User: The target is a bacterial DUF2147 domain-containing protein.

Target sequence: MKKAQKTALFLATIISVNINTAFAKDSVEGLWLTENKRAVINIEKCEDSICGKIHWIIEGGLQRDIHNEDPALKNQPMCGLKILGDFKKDSPNTWEDGFIYKADDGDTYSANIELNDDGTLKLRGYVGFSFLGKTQIWTRANEEDYKVCSAPTKQ

Starting minibinder: VSAAEAEIRRLIAEFLELERNGFKPSSFMDQVPPDPNDPDELRFYRVIKKLRPLYKGFTREEMERFAREQ

Backbone model:
Amino acid sequence: MKKAQKTALFLATIISVNINTAFAKDSVEGLWLTENKRAVINIEKCEDSICGKIHWIIEGGLQRDIHNEDPALKNQPMCGLKILGDFKKDSPNTWEDGFIYKADDGDTYSANIELNDDGTLKLRGYVGFSFLGKTQIWTRANEEDYKVCSAPTKQ
Amino acid sequence: VSAAEAEIRRLIAEFLELERNGFKPSSFMDQVPPDPNDPDELRFYRVIKKLRPLYKGFTREEMERFAREQ
């Protein structure tokens, strides 16, 4: 009783992934250092909008979302937390009527985002109407200088 | 003038006074708490938190008019 098994060698097709990372320069997407240099936010496409998630926080910053009004969310990590979303695209370089969540006070504010011609990001946070707000200028960051954060260990 | 309109006009006036004085909140839009030793930053946060429950009672045109009239 002998079975001849032919092992078919499947040539593994090496899929060359030609990913050009140059797109970040012409888009609101990518890593952004806040004006006071205490956080880096990763902006990416999500559904039909853009989302911003915490990529890096300065040493001594919040580790958990302890000021959240929802008790069920107080223990969630700051690292990777979605703090920007629900924007409506106004032009190729402008996104309006979105939100920004400020974890240190647990409040959500309205936001507008514009990519400036010089490659900086204009972020305006406001209450109700944009004239009741303040504007920050965020600058490009690279992952080499701002390593992605990790969620705190469960304690 | 309603009580709500009087209060929101007062809050807008406070906000605009901070702007005229060149106040820049160091913590606003960052994940950093306000400096407890900076009275202008504490005042700014008090103003915007009081504005939050009130602004929905007014249209954009009304709010812009209130700002112009200050």

Expert: All structures and outcomes here are computational predictions, not measurements.

User: With the starting binder as the reference, does F15L plus S27D help or hurt?

Expert: It hurts badly in the prediction. Binder F15 lies against target L132 and G133, and S27 has a backbone hydrogen bond to target K102. The mutant cannot be placed reliably, and neither substitution can be blamed alone.

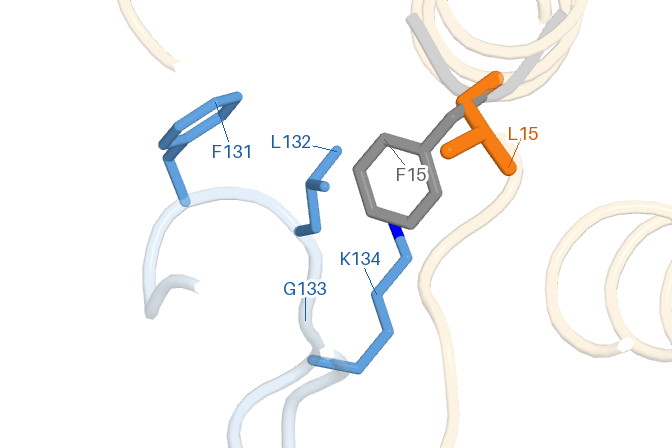
F15L overlaid on the reference pose, with the old side chain gray, the new one orange and target F131, L132, G133 and K134 blue. Only one of the repeated predictions is pictured each time, with dashes for its possible hydrogen bonds; the text counts only contacts that most of the models share.

User: Is M29Q harmful or helpful to the complex?

Expert: Harmful, as modelled. M29, in the binder's loop, nestles against target I100, L123, G125 and Q136. With glutamine no dependable pose emerges, probably because a polar amide suits this largely hydrophobic pocket poorly.

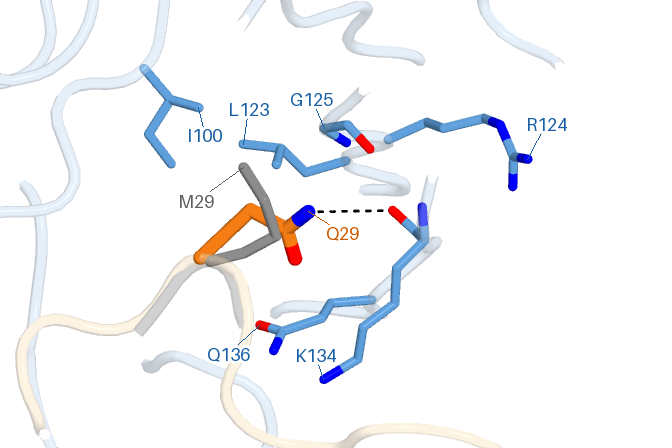
M29Q among target I100, L123, G125 and Q136.

User: Does F15N with S27Q give stronger binding than the reference?

Expert: No, predicted binding weakens, and the binder's placement becomes uncertain. Losing the ring that covers target L132 could be responsible, but so could disturbing the loop near target K102.

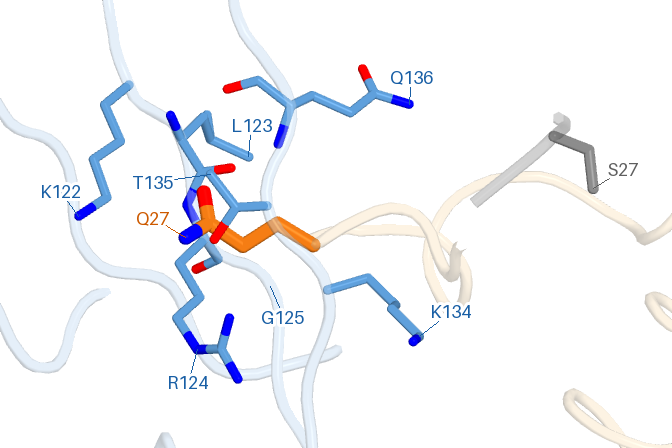
S27Q overlaid on the reference pose, near target L123, R124, K134 and Q136.

User: Does D30G help or hurt?

Expert: It is predicted to hurt greatly. Binder D30 hydrogen-bonds to target T34, N36 and Q136, with a backbone bond to K102. The mutant has no clear docking position. Glycine removes the side-chain bonds and may also loosen the loop.

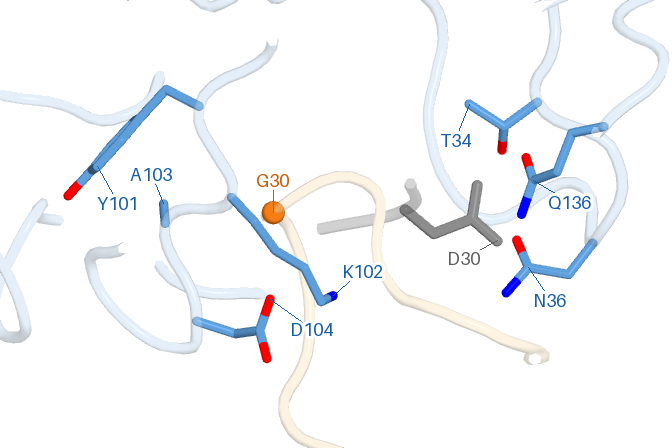
D30G overlaid on the reference pose, with target T34, N36, K102 and Q136.

User: Is V32Q with R52N harmful or helpful?

Expert: Neither; the computed effect is roughly neutral. In the loop, V32 rests on target R38, whereas Q32 hydrogen-bonds to target N36 and adds a backbone bond to D104. In helix 2, N52 gives up arginine's salt bridge to target D107, still reaches V127 and the T108 backbone, and gains Y109. These and other shifts may cancel out.

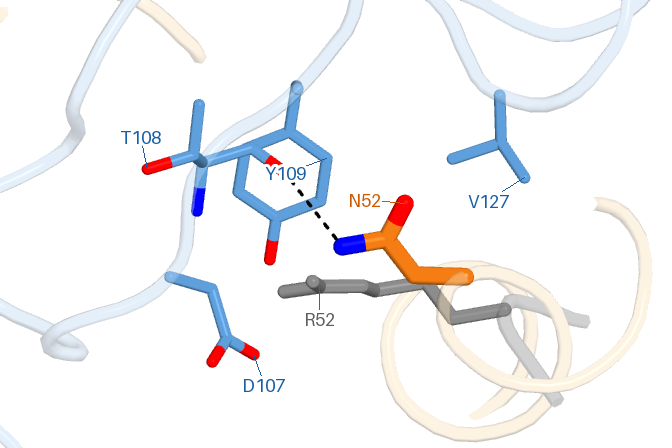
R52N beside target D107, T108, Y109 and V127.

User: Does D30K strengthen binding?

Expert: No, binding is expected to weaken. The binder adopts a different pose, where K30 forms a salt bridge with target E69 in place of the bonds to T34, N36 and Q136. A long, positive side chain seems ill suited to the original site beside target K102.

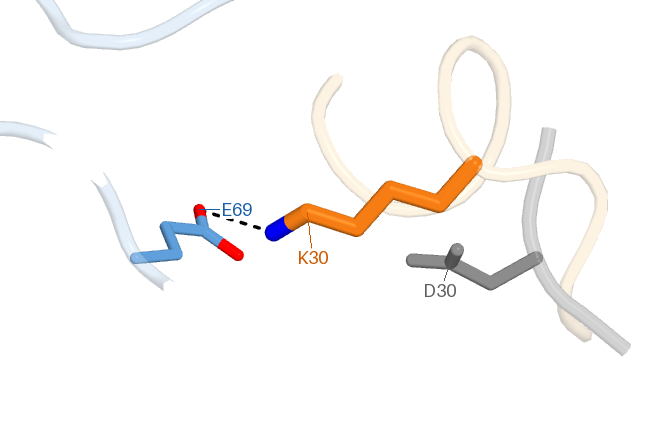
D30K near target E69, with the old binder overlaid on the new pose.

User: Do S27E and I48Y together help or hurt?

Expert: They hurt severely in the model. I48, in binder helix 2, fits against target Y109 and V127, and the mutant finds no convincing pose. Tyrosine may be too bulky there, though the new charge in the loop could also matter.

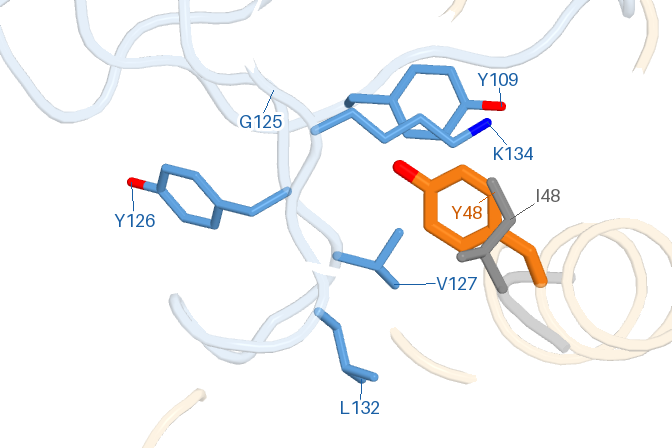
I48Y with target Y109, V127, L132 and K134.

User: Is D30L with M63V harmful or helpful?

Expert: Very harmful, by prediction, leaving the complex ill defined. Leucine cannot make the side-chain hydrogen bonds of D30, and valine shortens the helix 3 residue that meets target F129. The result fits the other D30 mutants, although M63V may contribute.

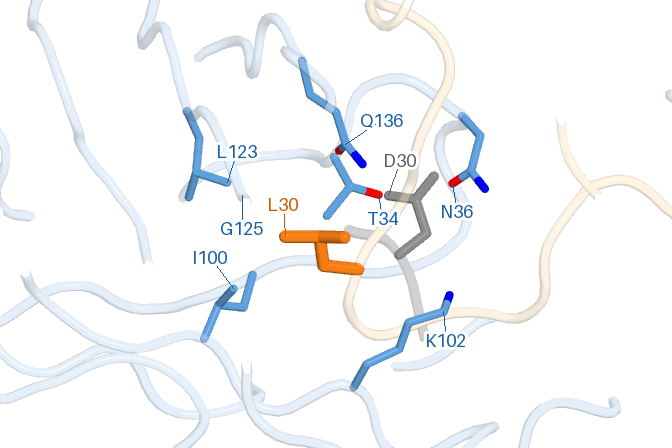
D30L among target T34, N36, K102 and Q136.

User: Does F23R with M29D bring stronger binding?

Expert: No, modelled binding is far weaker, with no trustworthy pose. Binder F23 has a backbone hydrogen bond to target K134, which arginine could in principle keep. A charge in the hydrophobic pocket around M29 is the likelier problem, given M29Q, but this pair does not isolate it.

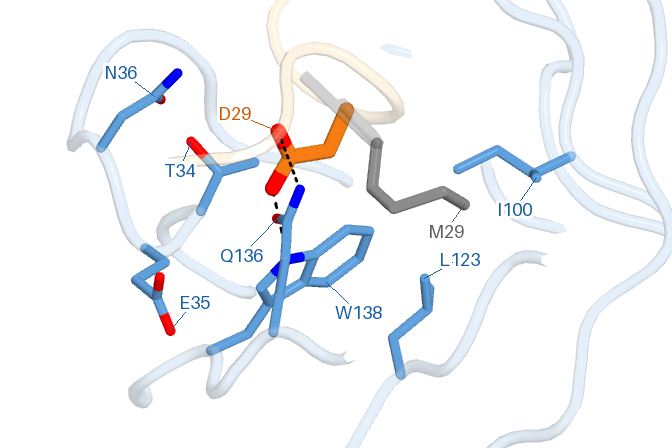
M29D among target I100, L123, Q136 and W138.

User: Does R52K with A67H help or hurt?

Expert: It helps, as predicted, and this mutant becomes the reference. K52 lacks arginine's salt bridge but still touches target D107 and V127, keeps the bond to the T108 backbone and adds contact with Y109. In helix 3, H67 meets target F131 as alanine does, perhaps covering more of the ring. Either substitution could supply the gain.

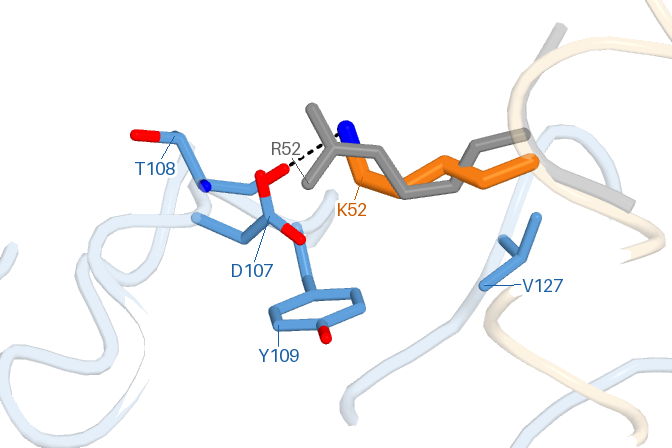
R52K beside target D107, T108, Y109 and V127.

User: Is Q31E with H67S harmful or helpful?

Expert: Highly harmful in the prediction. Binder Q31 sits against target M78 and K102 and hydrogen-bonds to the backbone of Y101 and A103, while E31 only grazes target D104. Glutamate lacks the amide's hydrogen-bond donor, which plausibly explains those losses. S67 still touches target F131, but its share is unknown, and binder Y55 loses target F129.

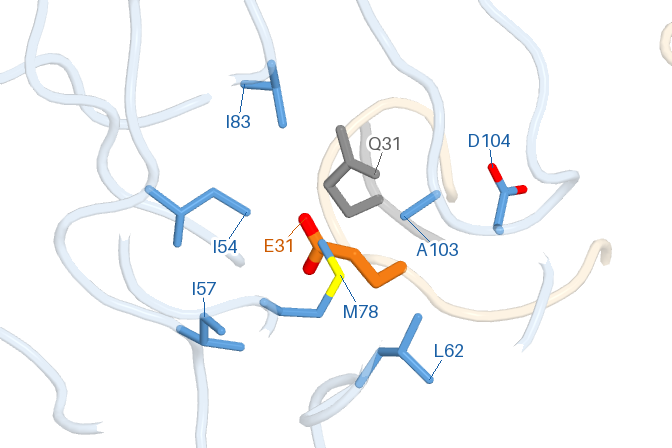
Q31E with target I54, M78, A103 and D104.

User: Does K52W give stronger binding than the reference?

Expert: No, predicted binding falls sharply, and the pose is unresolved. Arginine, asparagine and lysine all reach the backbone of target T108 from this position. A rigid, bulky indole may not fit among target D107, Y109 and V127.

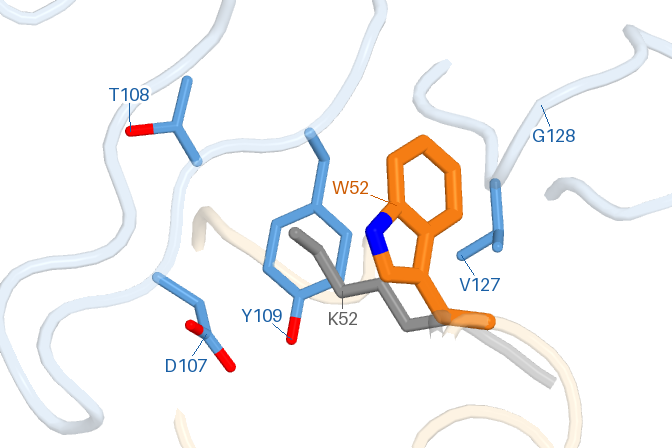
K52W overlaid on the reference pose, with target D107, T108, Y109 and V127.

User: Does K49Y help or hurt?

Expert: It hurts a great deal, as computed. K49, in binder helix 2, forms salt bridges with target D105 and D107. Tyrosine still touches D105 and hydrogen-bonds to it, but both bridges go, and binder M29, D30 and K52 also lose contacts. This acidic patch appears to need a positive partner.

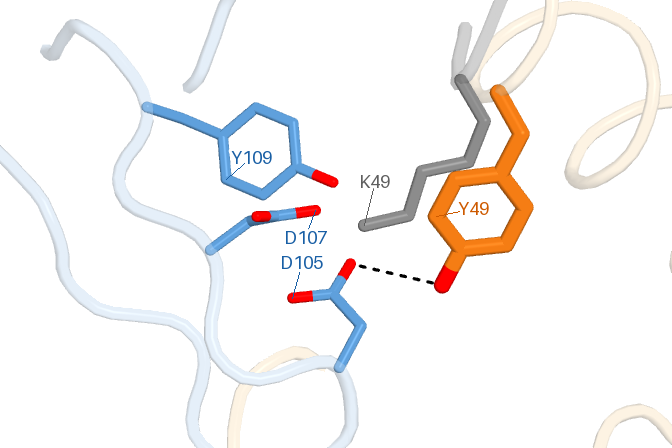
K49Y facing target D105, D107 and Y109.

User: Is F15L with K49F harmful or helpful?

Expert: Strongly harmful in the model. L15 keeps target L132 but loses G133, and F49 merely brushes target D105, D107 and Y109. A new salt bridge from binder E19 to target R124 does not compensate. Losing the K49 charge is a likely cause, though F15L may add to it.

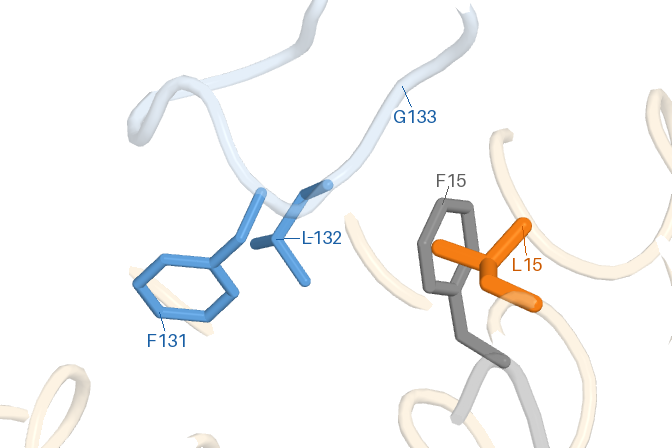
F15L beside target F131, L132 and G133.

User: Do L16E and E19P strengthen binding?

Expert: No, computed binding weakens. Both lie in binder helix 1, where neither L16 nor E16 has lasting target contact, and P19 loses glutamate's faint contact with target R124, G133 and K134. Binder F23 also lets go of target K134, and Y55 of target F129. Proline may distort the helix, but its effect cannot be separated from that of L16E.

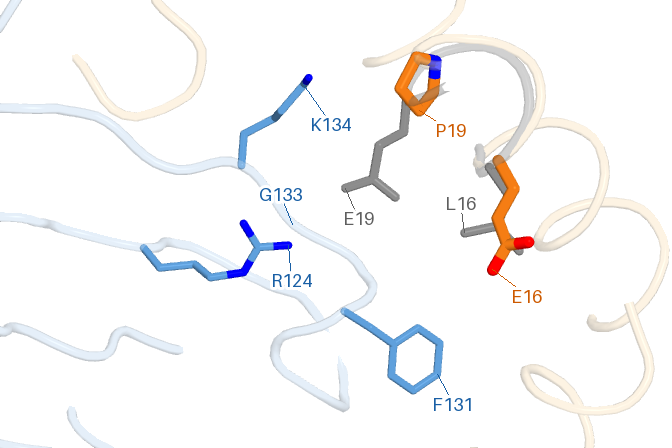
L16E and E19P with target R124, F131, G133 and K134.

User: Does K49G help or hurt?

Expert: It is expected to hurt heavily. Glycine loses the salt bridges and has no stable hold on the target, while nearby binder K52 loses target D107 and T108. Large and tiny uncharged replacements both fare poorly, which points to the charge of K49, though glycine may also destabilize the helix.

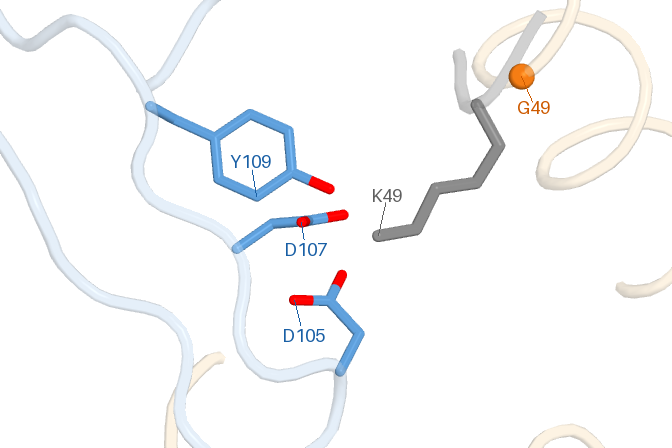
K49G facing target D105, D107 and Y109.

User: Is L16Q harmful or helpful?

Expert: Harmful, according to the prediction. Neither residue consistently touches the target, so direct contacts do not explain it. Contacts are gained and lost elsewhere, suggesting that leucine may help hold the binder's helices in position.

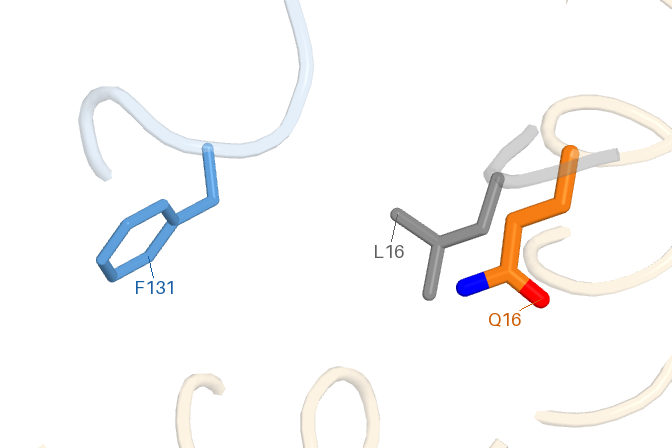
L16Q shown with target F131.

User: Does K24R with S26Q bring stronger binding?

Expert: Yes, predicted binding strengthens, and both loop substitutions enter the reference. K24 has no persistent target partner, whereas R24 forms a salt bridge with target E35 and a hydrogen bond to the T135 backbone. Position 26 only skims target N36 before and after. Arginine's reach and multiple donors offer a plausible explanation, but no mutant tests it alone.

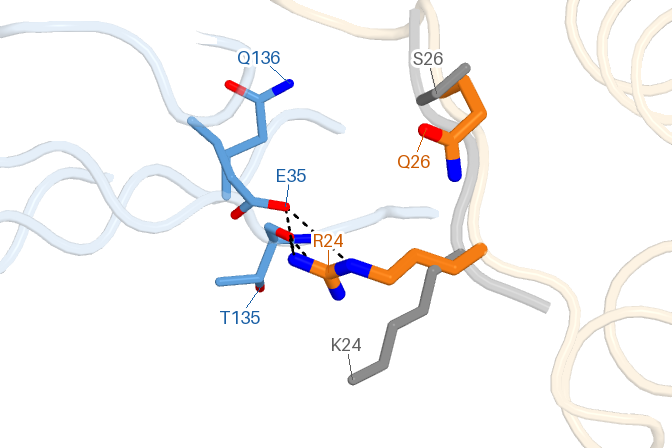
K24R and S26Q with target E35, T135 and Q136.

User: Does Y45N help or hurt?

Expert: It helps in the model and is carried forward. In binder helix 2, Y45 leans on target K102, while N45 hydrogen-bonds to it. A small polar acceptor may suit that lysine better than a ring. Shifts elsewhere could contribute, including a new backbone bond between binder Q26 and target R38.

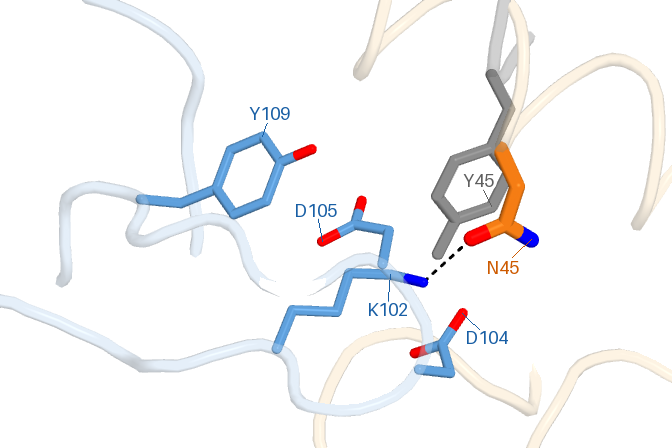
Y45N beside target K102, D104, D105 and Y109.

User: Which design is best overall?

Expert: The one carrying K24R, S26Q, Y45N, R52K and A67H. It is predicted to bind far better than the starting design, with a confidently modelled interface.

Final sequence: VSAAEAEIRRLIAEFLELERNGFRPQSFMDQVPPDPNDPDELRFNRVIKKLKPLYKGFTREEMERFHREQ

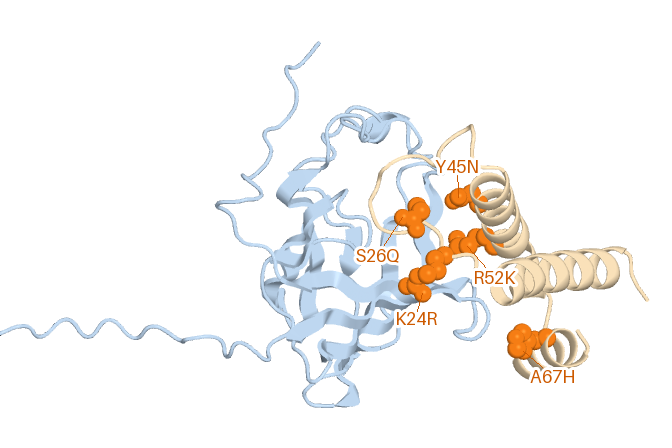
The final complex, with the target pale blue, the binder pale orange and side chains that differ from the start as orange spheres.

User: What does this target want from a binder?

Expert: The predictions favor a loop with hydrophobic M29 against target I100 and L123, acidic D30 by target N36 and R38, and the Q31 amide bonding to the backbone of target Y101 and A103. They also favor R24, which reaches target E35, in combination with Q26.

In helix 2 they favor a positive K49 at target D105 and D107, a small polar N45 for target K102, and a hydrogen-bond donor such as K52 for the target T108 backbone. Binder F15, I48, Y55, M63 and H67 cover the hydrophobic surface of target Y109, V127, F129, F131 and L132, although their individual contributions are not isolated.

They disfavor polar residues at binder position 29, replacing D30, removing the charge at 49, tryptophan at 52, and polar replacements for L16, even though it has no lasting target contact. Q31E, proline in helix 1 and substitutions at S27 also look unfavorable, but that evidence comes only from paired substitutions.